Substitutions in a minibinder against ribosomal protein bS6

The target is the small ribosomal subunit protein bS6 from Candidatus Roizmanbacteria. Its binding site is a set of strands bearing hydrophobic side chains, bordered by loops and a lysine-rich helix.

Target sequence: MSTFEFTFLVDDQKSIKAVEDILALYKGKKVTEESLGKRLLEYPIDKKTSAEYFVWQIELDKASVKEFKQKLNFDKVVMRYLLLQKNLKKTLKKAK

Starting binder, 74 residues: SKEEIEKYLELLPKESIFEMMMVRSFLEAMNDKEMIEFIIKKLKEYRKEMKNKYVKEIVDNFIREKEEELEELQ

Computed backbone of the complex, before any changes:
């Protein structure tokens, strides 16, 4: 299990449940959730000019990341996203 | 093409989370070994000039993912 920061954009509240379901399908867990609110997009996506931004901290097996992303993309659950791994080599200090 | 890749990667200096999301989608569509090698090279070049710590972490994530993909193609 690895820790990720999952940032994503949705235009429909039903999409949030779909994201939760896909995360659970790949045995991932939502650790924290935060909405950054509805925001204007820098340019339209599929004729939408605004979206709600979410930032979740999740746990997901690194081996499942590719399939998790593929499922998100195939089902078109979110408008855009980033999946940023946060627990990389935490035993290495940033003394540099 | 390499020209198209470079055009997308020119969004990196904006250091914008919104633009990073578009870059992510573009990069994930690239699965050719030569293109992945080019992407890694360009990401490292752009990363050197970036100032925003959070956006640099995102770019480091992109680099690592592409390096892992390249290793799997061997």
């Amino acid at each position: 299990m690895s820790t990720f920061e999952f940032t994503f954009l949705v235009d429909d509240q039903k999409s949030i449940k779909a994201v939760e379901d896909i995360l659970a399908l790949y045995k991932g867990k939502k650790v924290t959730e935060e909405s950054l609110g509805k925001r204007l997009l820098e340019y339209p996506i599929d004729k939408k000019t605004s979206a709600e931004y979410f930032v979740w901290q999740i746990e997901l097996d690194k081996a499942s990341v590719k399939e998790f992303k593929q499922k998100l993309n195939f089902d078109k659950v979110v408008m855009r996203y980033l999946l940023l791994q946060k627990n990389l080599k935490k035993t290495l200090k940033k003394a540099k | 093409s390499k020209e198209e890749i470079e055009k997308y990667l020119e969004l990196l200096p904006k250091e914008s989370i919104f633009e990073m999301m578009m870059v992510r989608s573009f990069l994930e569509a690239m699965n050719d070994k030569e293109m992945i090698e080019f992407i890694i090279k360009k990401l490292k070049e752009y990363r050197k000039e970036m100032k925003n710590k959070y956006v640099k972490e995102i770019v480091d994530n992109f680099i690592r993912e592409k390096e892992e993909e390249l290793e799997e193609l061997q």

Binder helix 2 initially lies across target L9, Y81 and L82 and reaches the target's L41–I45 loop, while helix 4 covers target L82 and L84. All structures and binding effects described here are computed predictions, not experimental findings. Each variant is made from the current lead, the best design so far, and compared with it. Substitutions are always in the binder.

The first variant combines R24E and N61Y. In helix 2, R24 hydrogen-bonds to target Y81; in helix 4, N61 touches target L84 and bonds to the Q85 backbone. Predicted affinity falls sharply. E24 gains a salt bridge to target K69, but Y61 loses the backbone bond, and binder Y54 and E57 lose contact with target L84. The bulky tyrosine may displace helix 4.

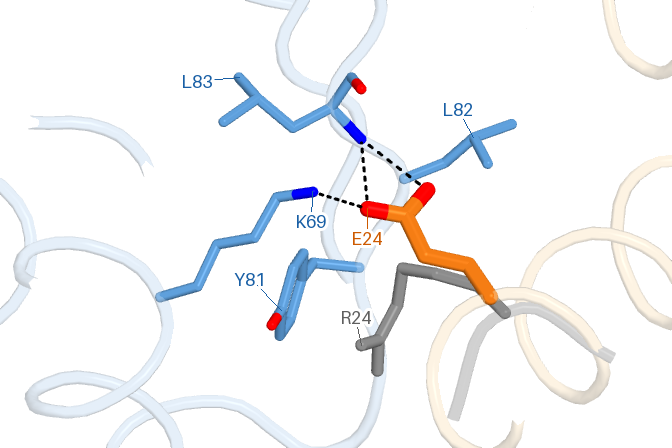
R24E beside target K69, Y81, L82 and L83, with the old side chain gray, the new one orange and target residues blue. Dashes in these pictures mark polar contacts in a single prediction; a bond that most other predictions lack is treated as absent in the text.

F18M and E65K replace a helix 2 ring lying against target L9 and the L41–I45 loop, and a helix 4 glutamate paired with target K69. The pair is predicted to weaken binding greatly. No reliable pose emerges, so repulsion between the new lysine and target K69 is only a possible cause.

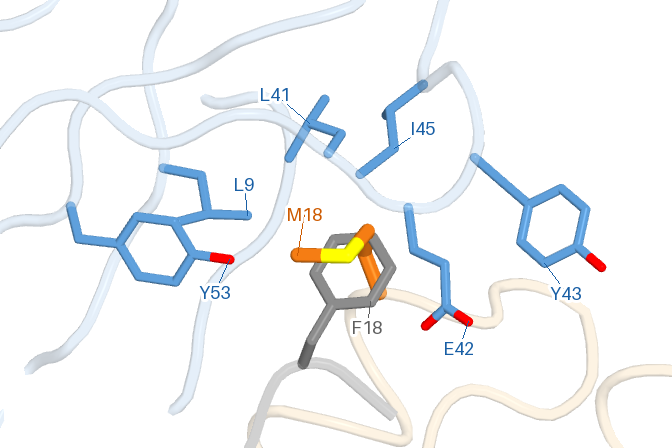
F18M with target L9, L41, E42, Y43, I45 and Y53.

F18Q, E19D and R24E all fall in helix 2, where F18 contacts the target loop, E19 bonds to target Y43 and R24 to target Y81. Predicted affinity rises, and this variant becomes the current lead. Q18 gives up target L9 but adds hydrogen bonds to the E42 and Y43 backbone, D19 keeps its predecessor's bond, and E24 pairs with target K69. The added polar contacts probably help, although no single substitution can be credited.

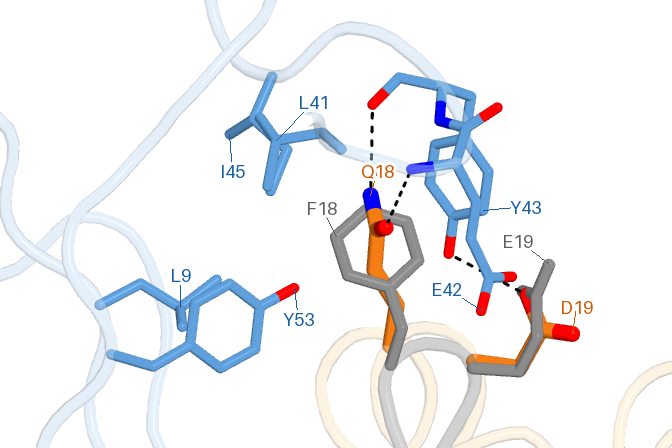
F18Q and E19D with target L9, L41, E42, Y43, I45 and Y53.

M21A and N61D come next. M21 sits among target T7, L9 and R80–L82, and N61 now bonds to the backbone of target L83 and Q85. The variant is far inferior by the score and cannot be placed with confidence. Alanine plausibly leaves a hydrophobic gap, while aspartate lacks the amide's hydrogen-bond donor.

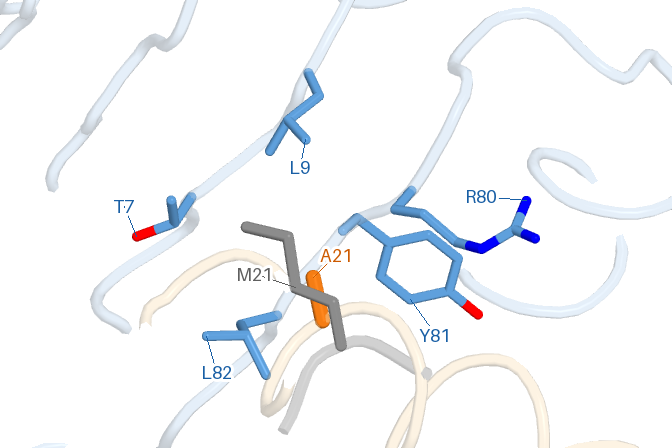
M21A with target T7, L9, R80, Y81 and L82.

M20F, E57N and E65H alter a contact with target L82 and salt bridges to target K86 and K69, respectively. Together they are predicted to diminish binding severely. The bound arrangement is uncertain, leaving crowding by phenylalanine and lost charge pairing as untested explanations.

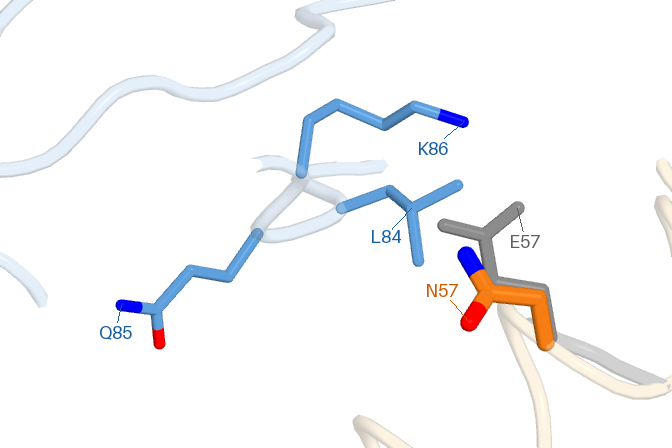
E57N, laid onto the earlier design's pose, with target L84, Q85 and K86.

E10K changes a helix 1 residue with no steady target contact, and E28D shortens a helix 2 residue paired with target K69. The combination is predicted to strengthen binding, and both substitutions enter the current lead. D28 keeps the salt bridge and adds a hydrogen bond to target Y81. That bond may explain the gain, but an indirect effect of K10, still without a stable partner, is not excluded.

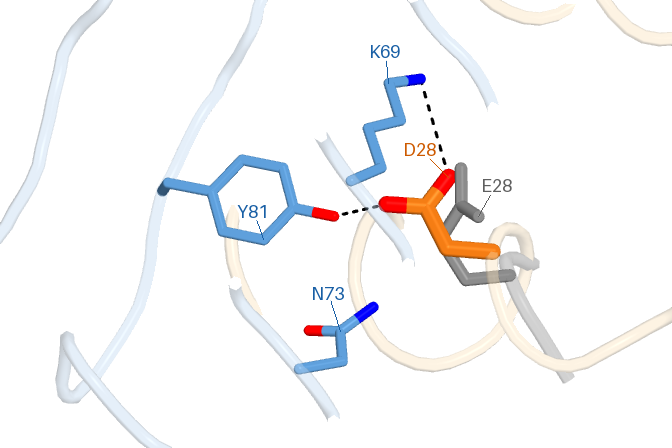
E28D with target K69, N73 and Y81.

In helix 4, N61S and F62K replace the amide bonded to the target backbone and a ring resting on target L82. Predicted affinity falls steeply. S61 bonds to target Q85 but not L83, the new lysine sits near target K69, and binder M20 and M21 lose contact with target L82. A charge in this hydrophobic cluster probably disrupts it.

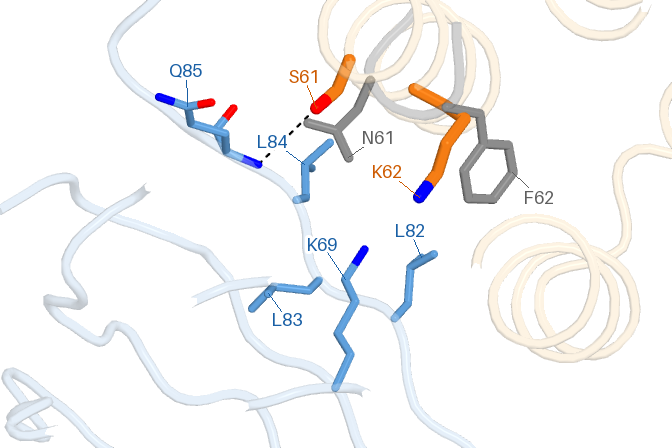
N61S and F62K with target K69 and L82–Q85.

E24R and D28E restore the starting residues at two positions paired with target K69, while N61A removes the backbone-binding amide. By the score, the result is far inferior. R24 forms no salt bridge, E28 lacks the bond to target Y81, and A61 only grazes target L84. Several polar losses seem to add up.

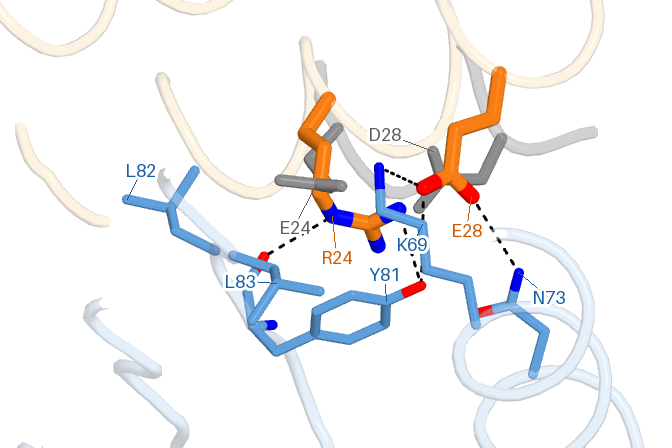
E24R and D28E with target K69, N73 and Y81–L83.

Q18Y, D28L and E57T replace residues bonded to the target's loop backbone, K69 and K86, respectively. Binding is predicted to weaken markedly. All three new side chains still touch the target, but the hydrogen bonds and salt bridges are gone, suggesting that packing alone does not replace them.

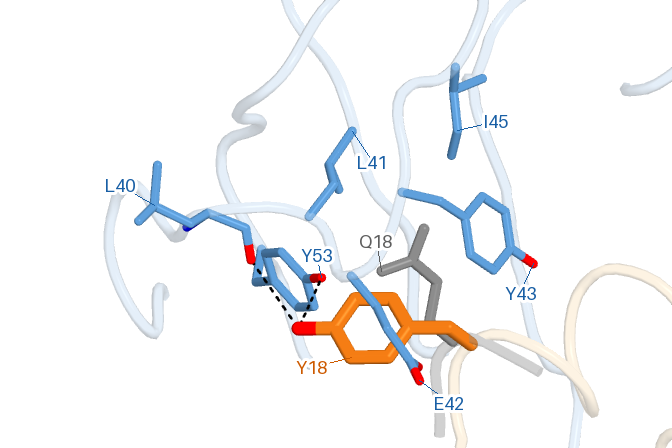
Q18Y with target L40–Y43, I45 and Y53.

Another variant carries I17W, E24R and R64L. I17 brushes target L82, E24 pairs with target K69, and R64 touches target L88. Predicted affinity falls. W17 reaches target L36 and Y53, and L64 adds target L92, but R24 puts a positive charge beside target K69, which also loses its bridge to binder D28. The electrostatic cost appears to outweigh the added packing.

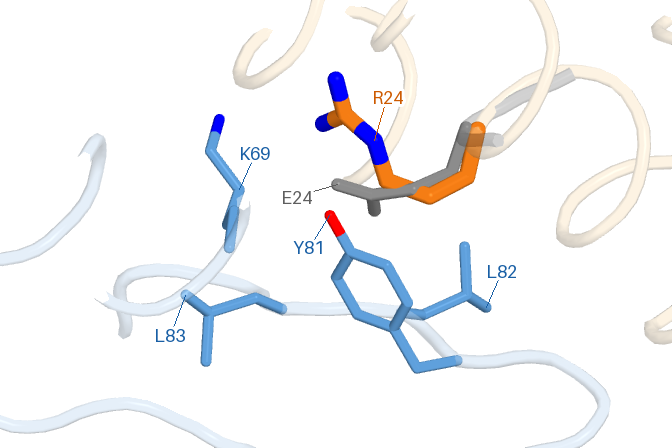
E24R with target K69, Y81, L82 and L83.

Q18E and D19E alter two residues hydrogen-bonded to the target loop, and E49K changes a helix 3 position off the interface. The set is predicted to diminish binding greatly. E18 bonds to target Y53, but neither E18 nor E19 bonds to target Y43. Both lie near target E42, so repulsion probably compounds the loss.

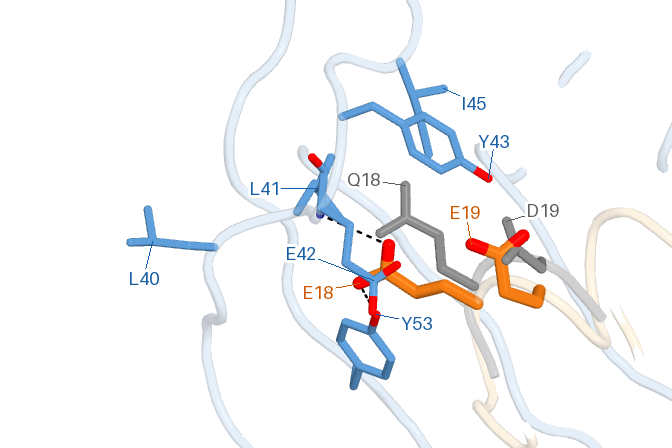
Q18E and D19E with target L40–Y43, I45 and Y53.

S16D replaces a binder loop serine bonded to target E42, and E57N removes the charge paired with target K86. Predicted affinity drops far below that of the current lead. With no dependable pose, contacts cannot explain the result, though another acid near target E42 may be unfavorable.

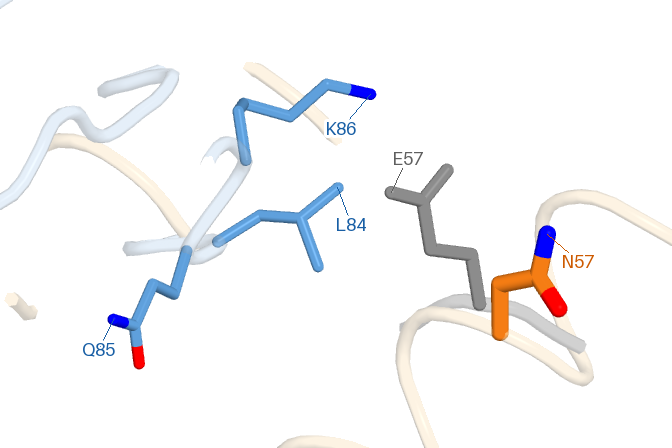
E57N, superimposed on the earlier design's pose, with target L84, Q85 and K86.

M20I and E57Y change a methionine on target L82 and the glutamate contacting target L84 and K86. This variant is inferior by the score. Both positions keep their packing, and Y57 bonds to the target Q85 backbone. However, the salt bridge disappears, as does the bond from binder N61 to target L83, which may account for the decline.

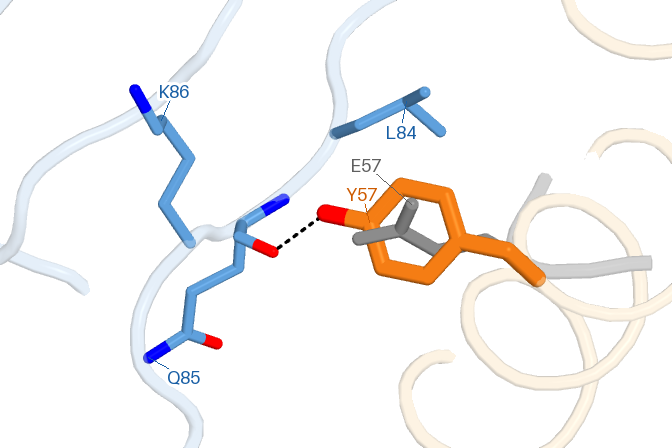
E57Y with target L84, Q85 and K86.

Q18W enlarges the residue bonded to the target loop, while E24D and E65D shorten two partners of target K69. A large fall in predicted affinity follows. W18 reaches target L9 but makes no backbone bonds, D24 keeps its bridge but leaves target Y81 and L83, and D65 loses its bridge. Reach may matter as well as charge.

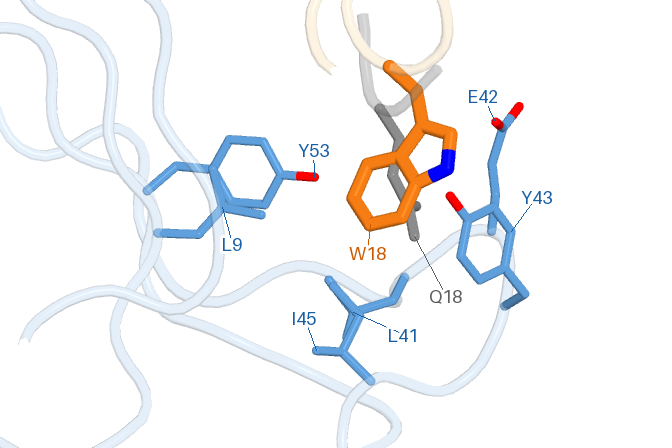
Q18W with target L9, L41, E42, Y43, I45 and Y53.

Q18D, E24Q and E57L affect the loop-binding amide and the bridges to target K69 and K86. They are predicted to weaken binding substantially. D18 sits near target E42 and loses Y43, Q24 keeps its packing and backbone bond without the bridge, and L57 makes no lasting contact. Poorer charge matching is a likely cause.

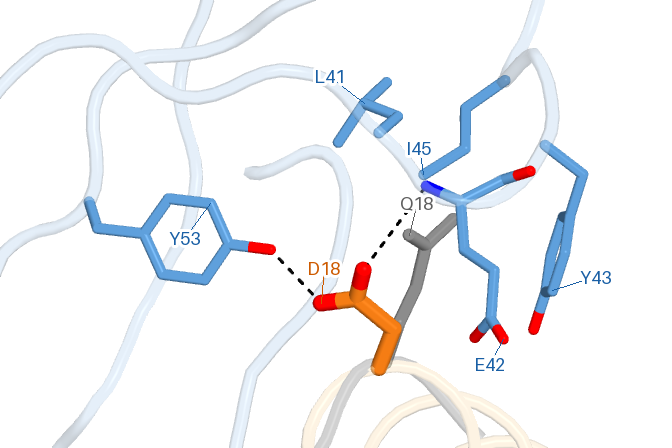
Q18D with target L41, E42, Y43, I45 and Y53.

Q18A and M22Q replace two helix 2 residues that lie against target Y43. Predicted affinity falls sharply. A18 only skims target E42, Q22 scarcely reaches target R80, and binder S16 and D19 lose their hydrogen bonds. The hold on the target loop appears largely released.

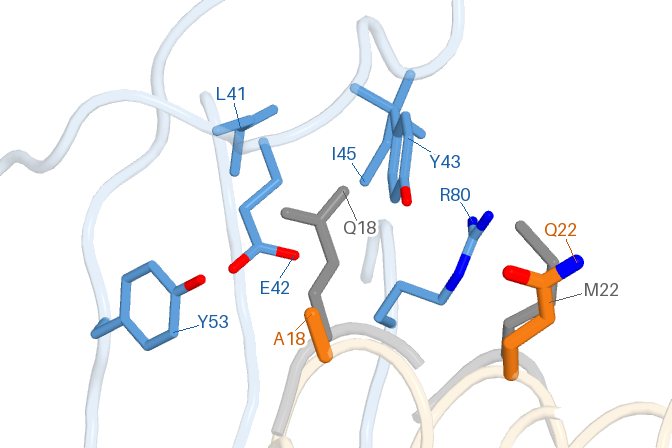
Q18A and M22Q with target L41, E42, Y43, I45, Y53 and R80.

The best design carries E10K, F18Q, E19D, R24E and E28D. It is far superior to the start by the score, and its interface is predicted with confidence.

Final sequence: SKEEIEKYLKLLPKESIQDMMMVESFLDAMNDKEMIEFIIKKLKEYRKEMKNKYVKEIVDNFIREKEEELEELQ

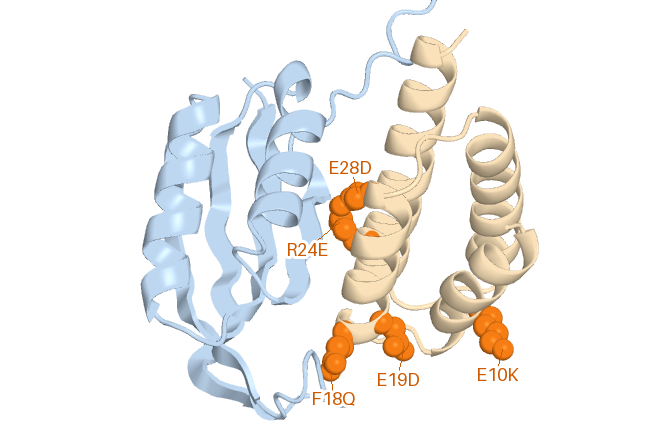
The final complex, with the target pale blue, the binder pale orange and side chains that differ from the start as orange spheres.

The predictions favor a hydrophobic center surrounded by well-matched polar contacts, although each position's role is inferred from combined substitutions. Binder M20, M21, I58 and F62 cover target L82, with M21 extending to target T7 and L9. Binder M22 rests on target Y43, and binder Y54 on target L84. Neutral amides suit the exposed target backbone: glutamine at binder position 18 for target E42 and Y43, and asparagine at position 61 for target L83 and Q85. Acids suit the target's lysines, with binder E24, D28 and E65 around K69, binder E57 at K86 and binder E68 at K62.

The predictions disfavor positive charge near target K69, additional acids near target E42, and small or charged residues in the hydrophobic center. They also argue against trading backbone hydrogen bonds or salt bridges for bulkier side chains, even where those side chains still fit against the target.